Residue replacements in a minibinder against a Litoreibacter YD repeat-containing protein

Target sequence: MKEFLVVMALMASPVAAQEVRDCDELASVAAVSEPWEAQTRTFAGNRVRLVVIDTLEPAAAAFQLVVLSPPFDELGARQCKMVGSSGTLGFGGMTLEGLTSAYDPARGLTWGVTVQSYDPATGGFRAQVLDVTLNQSTGAITAALR

Starting binder, 85 residues: QFHFSFSEFMSRSDRRKALRKFKKKDPDGFKKFQAASAKAIVEFKEAFKKGKGKGAKARKYFYKYLLKLDFNYLLKFLKKYLKKQ

Predicted complex (target, then binder):
């Protein structure tokens, strides 16, 4: 019998990707995390901007990343996306301090963003790195914790 | 249209001002508050795995529940803080 195909597909465990969604009312200038100068960065000749949003509510999941980038729509507005942990929930903390950035010809512009995630084992929060990748040509954004 | 309304007790702006004060005045207490809120999120997600609340409405209801839980912690801080004045 020659039926060895495809069992591997059932054994693949997808890494849980973080939620990337269109910006909504939470993406407000009033919600930019303090200190403001540390929580906003620009790239690609001001075409790309990262902003940390602190919504303060819910307290456990208040921090989200806003990414403004190409492509531009018919009215000239940049794409606006938000990166959170799950659904409309964010992270327990986030900062662009210590932000890493690089360009990968195969993936695009990549960042390592420090976030705080709840750790049930300790009952507290731990630092993790959120890897964010933007393809400026397509506007595709992916995000995952490492 | 019927919904939970924390705005009847404090506006969103007033809640945010109070939460900033909580975070600044009692950072250790705020950290414990965050952990309690996070524990509630984990417990709710586990209950949803067993249950049937997977639609957009169920997620919106859950979010409103989290805000109510957070508001109760905020009220505890405000009562404690104001008594010390």

The site comprised the target loop from Thr55 to Ala61, a second loop from Ser86 to Leu89, and neighbouring strands bearing Tyr118 and Phe125. Binder helix 1 lay against target Leu56, with its Arg15 and Lys23 forming salt bridges to target Glu57 and Asp54. Helix 2 covered target Ala59, Ala60, Tyr118 and Phe125, and helix 3 met target Pro58. All structures and binding effects were computed rather than measured, and may be mistaken.

Each candidate was compared with the parent sequence, the best design at that point. Residues belong to the binder unless assigned to the target.

1. A38G+A56K+Y63R was a predicted gain for binding. Tyr63 had only grazed target Thr88, whereas Arg63, on helix 3, rested against it and formed a hydrogen bond. Gly38 gave up the packing of Ala38 against target Tyr118 and Phe125, while nearby Ser37 gained a hydrogen bond to the target Ala60 backbone, perhaps because helix 2 could sit closer. Position 56 made no lasting contact. All three replacements were carried forward.

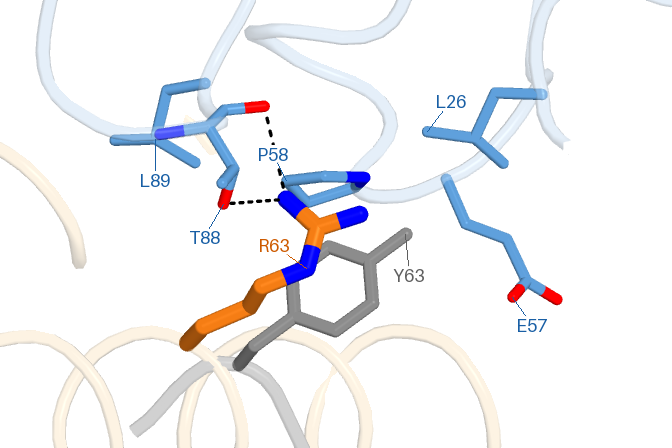
Y63R, with the old side chain gray, the new one orange, and target residues, including Thr88 and Leu89, blue. Here and below, any dashes link polar atoms that lie close in one sampled model; only those that persist from model to model count as bonds in the text.

2. For R12H+Q34F+K45H+L66V, predicted binding worsened greatly, and no reliable complex was obtained. Gln34 on helix 2 had hydrogen-bonded to the backbone of target Ala59 and Gly92, which a phenylalanine side chain cannot do. That was a plausible cause, although Leu66, which had rested on target Pro58, was also shortened.

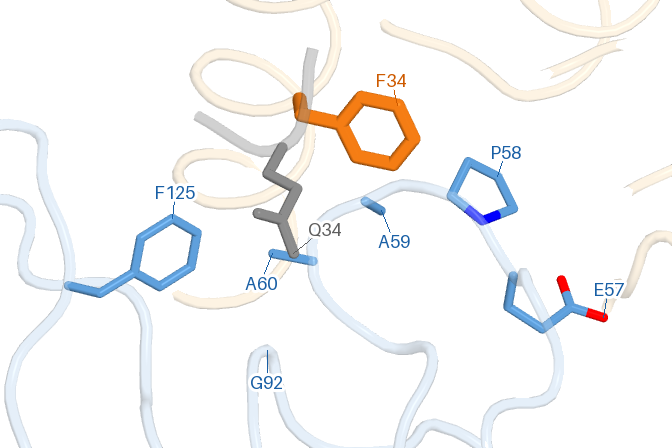
Q34F beside target Ala59, Gly92 and Phe125.

3. The R12N+L19W+F33Y+I41F form was predicted to perform far worse than the parent sequence. Trp19 on helix 1 kept the contacts of leucine with target Leu56 and Glu57 and added a hydrogen bond to the latter, while Phe41 reached target Leu89. However, Ser37 lost its packing against target Ala59, and Arg63 its bond to target Thr88. The larger rings may have disturbed the overall fit.

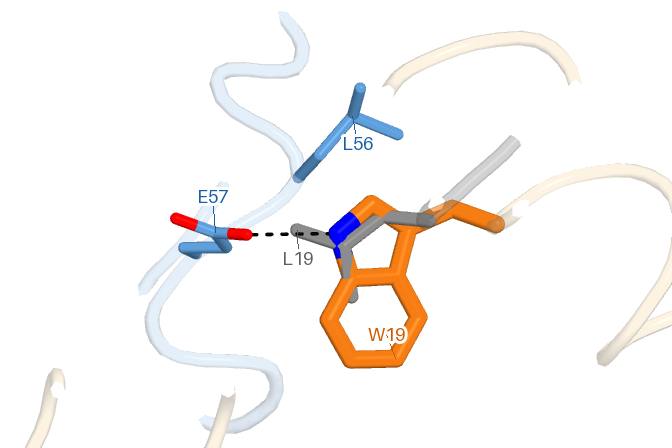
L19W beside target Leu56 and Glu57.

4. S37A+V42T+F62L+R63Y was a loss for modelled binding. Ala37, lacking the serine hydroxyl, no longer bonded to the target Ala60 backbone, and Tyr63 lacked the bond of arginine to target Thr88. Position 42 shifted from target Tyr118 to Pro120, and the smaller Leu62 scarcely reached target Leu89. Any of these changes could have contributed.

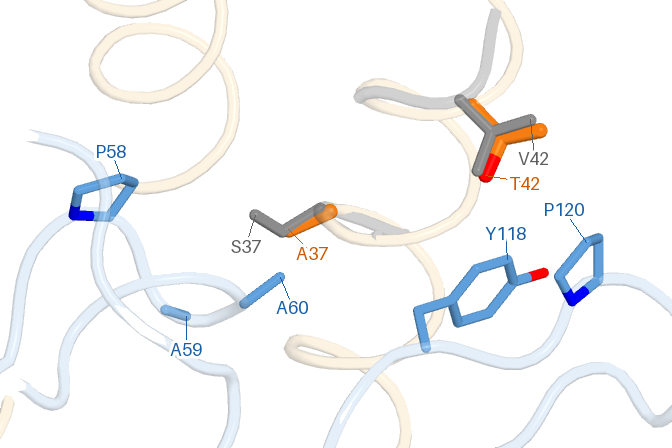
S37A+V42T near target Ala60, Tyr118 and Pro120.

5. With Q34K+A35L+R63Y, predicted binding held, and the parent sequence was retained. Lys34, also a hydrogen-bond donor, preserved the bond to the backbone of target Gly92, though not that to target Ala59. Leu35 lay against target Tyr118 and Phe125, which alanine had hardly reached. This added nonpolar contact may have offset the lost hydrogen bonds, including that of Arg63.

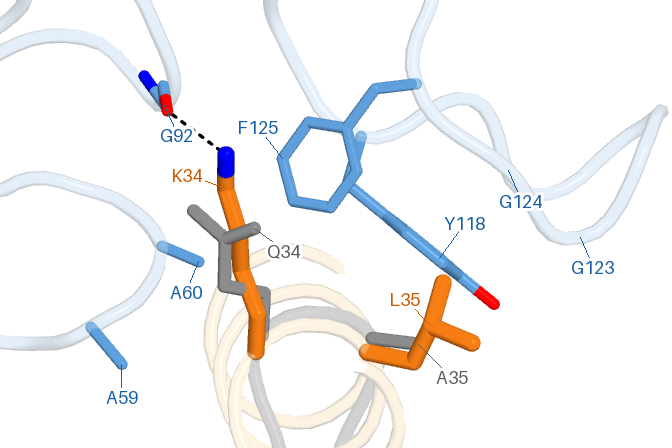
Q34K+A35L near target Ala59, Gly92, Tyr118 and Phe125.

6. The F6I+L69A form was computed to perform on a par with the parent sequence. Neither position 6, in a loop, nor position 69, on helix 3, engaged the target consistently before or after. The replacements were not kept.

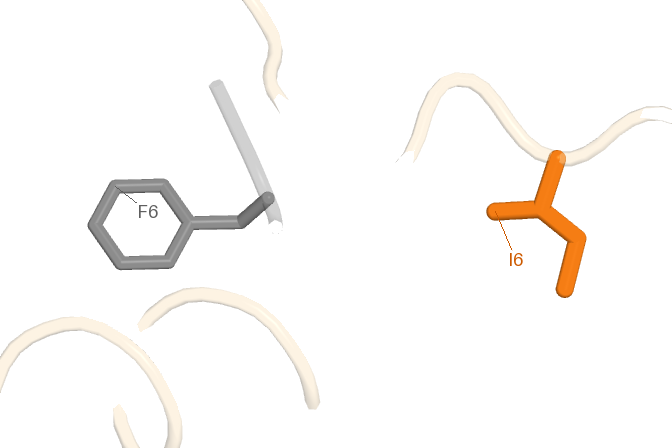
F6I, with the old binder laid onto the new pose and no target residue near enough to draw.

7. K31L+K32E+A35K+L67I was a gain for predicted binding. On helix 3, Ile67 added target Pro58 to the contact leucine had made with target Glu57. Arg63 exchanged its bond to target Thr88 for one to the target Glu57 backbone and settled against target Leu26 and Leu89. Leu31 and Lys35 only brushed the target and Glu32 stayed clear, suggesting that a better fit of helix 3 contributed. All four were carried forward.

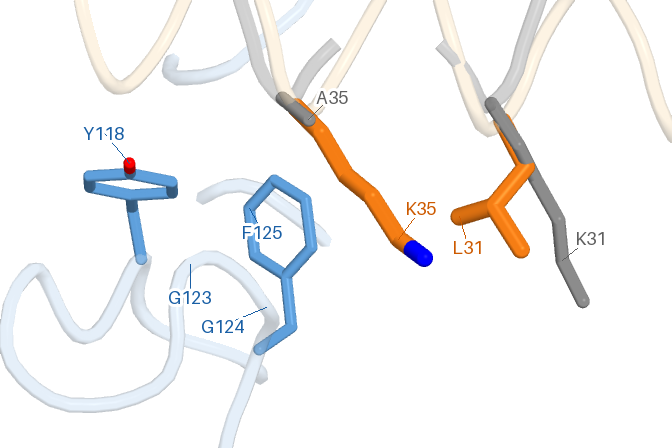
K31L+A35K near target Tyr118, Gly124 and Phe125.

8. For R12M+L31A+K35I+S37P, modelled binding fell sharply, and the binder could not be placed with confidence. Positions 12, 31 and 35 had made only glancing contacts, but Ser37 had sat against target Ala59 and Ala60. Proline lacks a hydroxyl and tends to distort helices, making it the likeliest cause, although it was not tested alone.

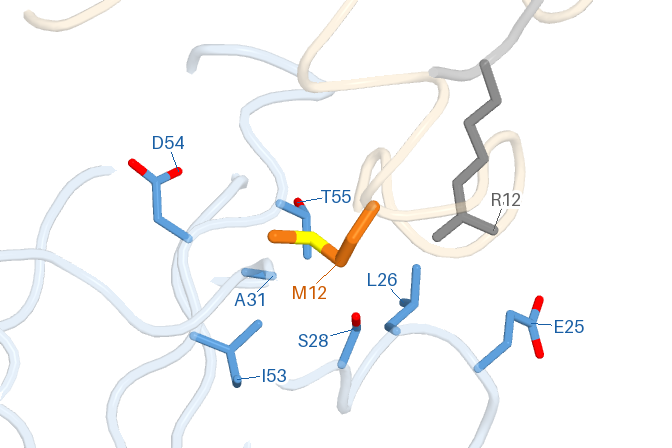
R12M laid onto the earlier pose, near target Glu25 and Leu26.

9. Against the target, the L19I+R59D+L69D form was predicted to outperform the parent sequence. Arg59 on helix 3 had made no stable contact, whereas Asp59 met target Gly87 and hydrogen-bonded to target Thr88, including its backbone. A short acceptor may suit this loop. Ile19 kept the same partners as leucine, and position 69 remained off the interface. All three were carried forward.

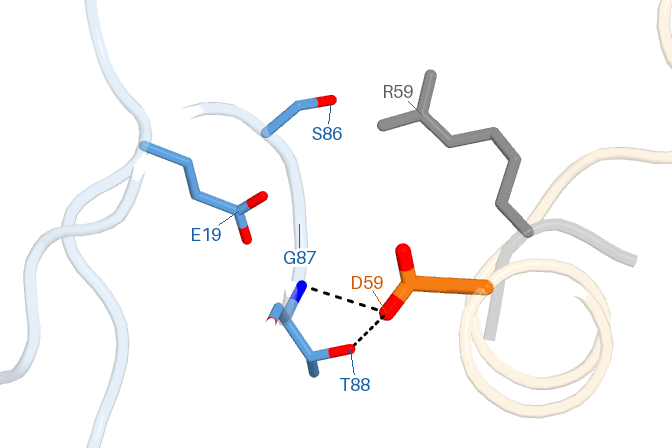
R59D beside target Glu19, Gly87 and Thr88.

10. R16I+K23M+D59N was binding-neutral in the prediction and was not adopted. Met23 lost the salt bridge to target Asp54, and Asn59 the bonds to target Thr88. In possible compensation, Ile16 contacted target Glu57 as well as Leu56, and Arg12 formed a salt bridge with target Glu57. Neither lost interaction therefore appeared indispensable.

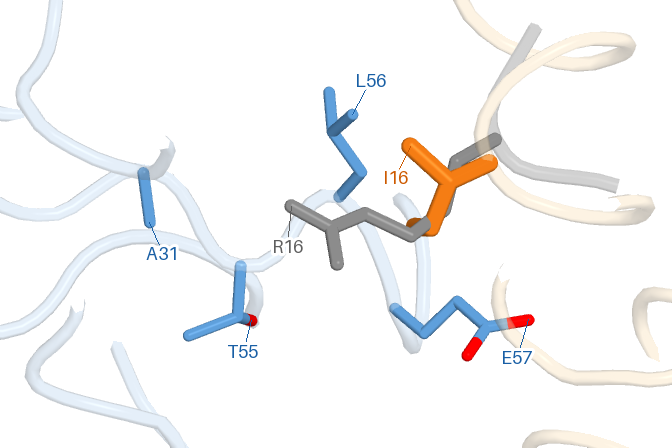
R16I beside target Thr55, Leu56 and Glu57.

11. With Q34L+K35L+G38F, predicted binding worsened greatly, leaving no dependable pose. Leucine could not supply the side-chain hydrogen bonds of Gln34, and phenylalanine introduced a large ring where Gly38 had lain near target Ala60 and Tyr118. Lost bonding, crowding or both may have dislodged helix 2.

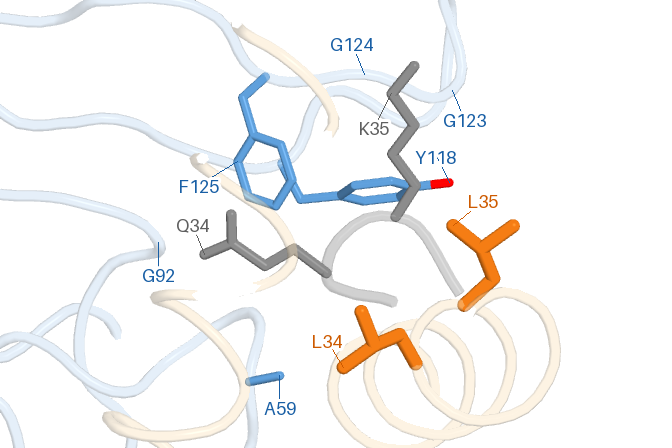
Q34L+K35L laid onto the earlier pose, near target Ala59, Gly92 and Gly124.

12. The L31F+G38M+V42Y+D70M form was computed to perform far worse than the parent sequence. Met38 made fuller contact than glycine, with target Ala60, Tyr118 and Phe125, and Tyr42 kept the partners of valine. However, Met70 lost the hold of aspartate on target Pro58 and the Ala59 backbone, and Gln34 and Ser37 each lost an interaction with target Ala59. Extra nonpolar contact apparently could not make up for a looser grip on this loop.

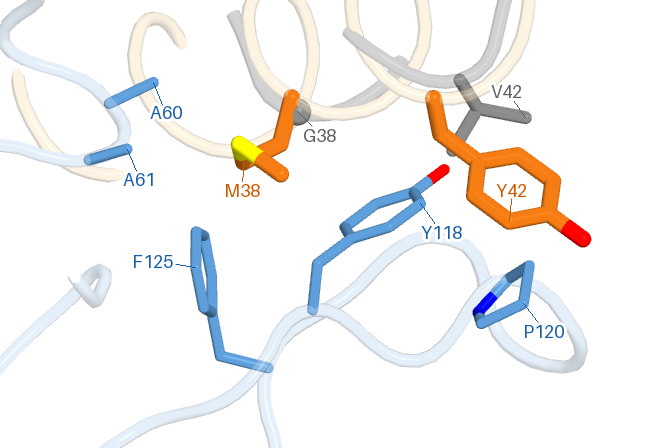
G38M+V42Y near target Ala60, Tyr118, Pro120 and Phe125.

13. I19L+R20Y+F33Y was a predicted loss for binding. Arg20 had lain along target Leu56, but Tyr20 hydrogen-bonded to target Glu34 instead, and Arg16 also left target Leu56. Positions 19 and 33 kept their partners. Uncovering the target leucine may have cost more than the new bond returned, and Asp59 also approached the similarly charged target Glu19.

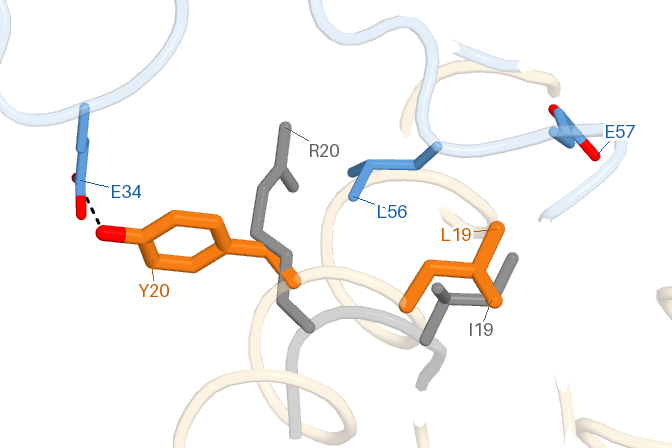
I19L+R20Y near target Glu34, Leu56 and Glu57.

14. For R15Q+F33M+Q34L, computed binding deteriorated severely, with no credible placement of the binder. The replacements removed the charge that Arg15 had paired with target Glu57, the Phe33 ring that had rested on target Ala59, and the hydrogen-bonding amide of Gln34. Their effects could not be separated.

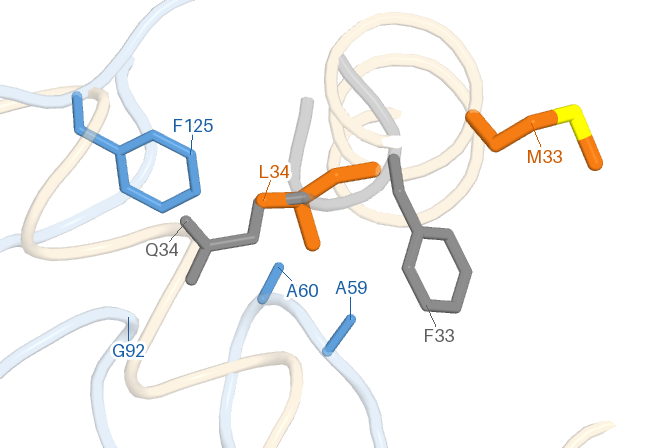
F33M+Q34L laid onto the earlier pose, near target Ala59, Gly92 and Phe125.

15. The Y61E+L66I form was predicted to bind better than the parent sequence. Position 61 had no regular target partner in either form, and Ile66 kept the contact with target Pro58 but not Leu89. Elsewhere, Lys45 gained a hydrogen bond to target Ser86 and Arg63 reached target Pro58, while Ser37 lost a bond to the target Ala59 backbone. These mixed changes did not clearly explain the gain. Both replacements were carried forward.

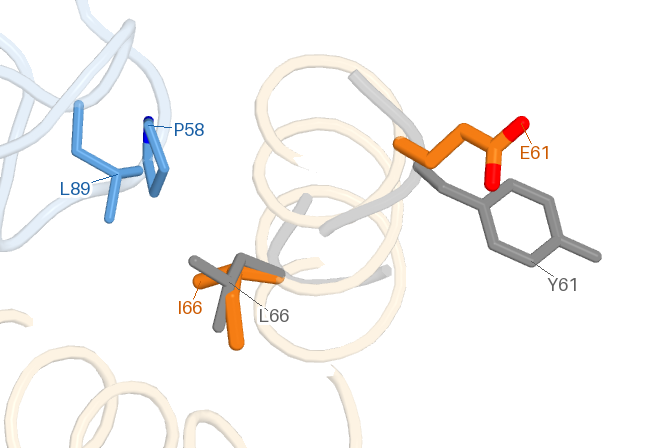
Y61E+L66I with target Pro58 and Leu89.

16. L31Y+S37Q+I41E+D70N was a large loss for predicted binding. The longer Gln37 bonded to the backbone of target Ala59 instead of Ala60, and Asn70 left the target Ala59 backbone for target Glu57. Glu41 brought a charge against nonpolar target Leu89. These changes may have outweighed new contacts such as that of Tyr31 with target Phe125.

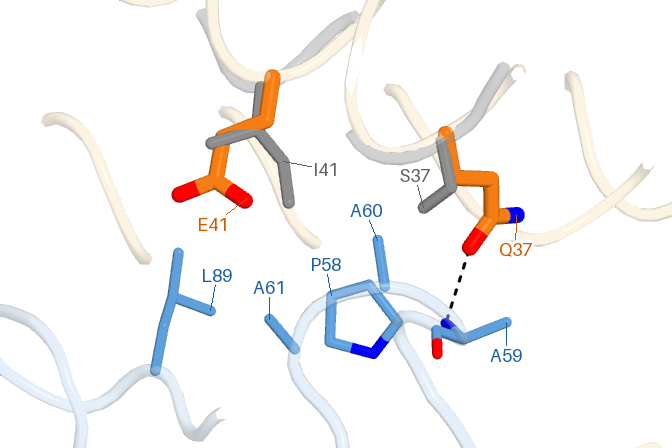
S37Q+I41E near target Ala59, Ala60 and Leu89.

17. With S37Y+V42D+D59Q+D70E, modelled binding worsened greatly, and the complex was too uncertain to interpret. Judging from the earlier contacts, Tyr37 may have crowded target Ala59 and Ala60, while Asp42 put a charge where valine had met target Tyr118 and Pro120. Both hydrogen-bonding aspartates, at 59 and 70, also gave way to longer side chains.

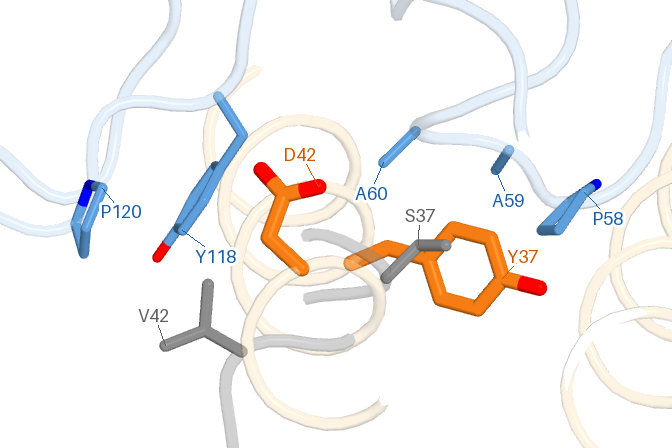
S37Y+V42D laid onto the earlier pose, near target Ala60, Tyr118 and Pro120.

The best design was candidate 15, which was predicted to bind far better than the starting binder and had a confidently modelled interface. It carried L19I+K31L+K32E+A35K+A38G+A56K+R59D+Y61E+Y63R+L66I+L67I+L69D.

Final sequence: QFHFSFSEFMSRSDRRKAIRKFKKKDPDGFLEFQKASGKAIVEFKEAFKKGKGKGKKADKEFRKYIIKDDFNYLLKFLKKYLKKQ

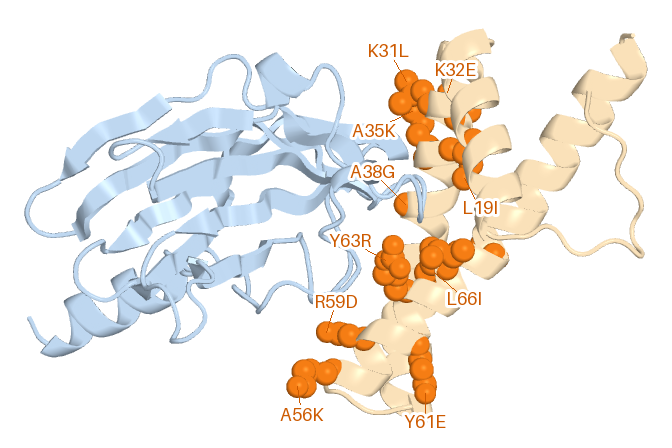
The final complex, with the target pale blue, the binder pale orange and side chains that differ from the start as orange spheres.

Because replacements were always made in groups, preferences at single positions remained inferences. Above all, the predictions favored polar side chains that bonded to the target backbone at Ala59, Ala60 and Gly92: a donor at binder position 34 (glutamine, with lysine tolerated), a small serine at 37 and aspartate at 70. Glycine at 38 appeared to leave room for this close approach.

Around that centre, the predictions favored nonpolar packing: Ile19 on target Leu56, Phe33 on target Ala59, Val42 on target Tyr118 and Pro120, Phe62 on target Leu89, and Ile66 and Ile67 on target Pro58. Arg16 and Arg20 helped cover target Leu56, Arg15 paired with target Glu57, and the long Arg63 spanned both target loops. The bonds from Lys23 to target Asp54 and from Asp59 to target Thr88 seemed more negotiable.

Changes to avoid, each seen only in candidates with poorer predicted binding, included a nonpolar residue at 34, bulk at 38, tyrosine at 20 or 33, and every tested departure from Ser37, Val42 or Asp70.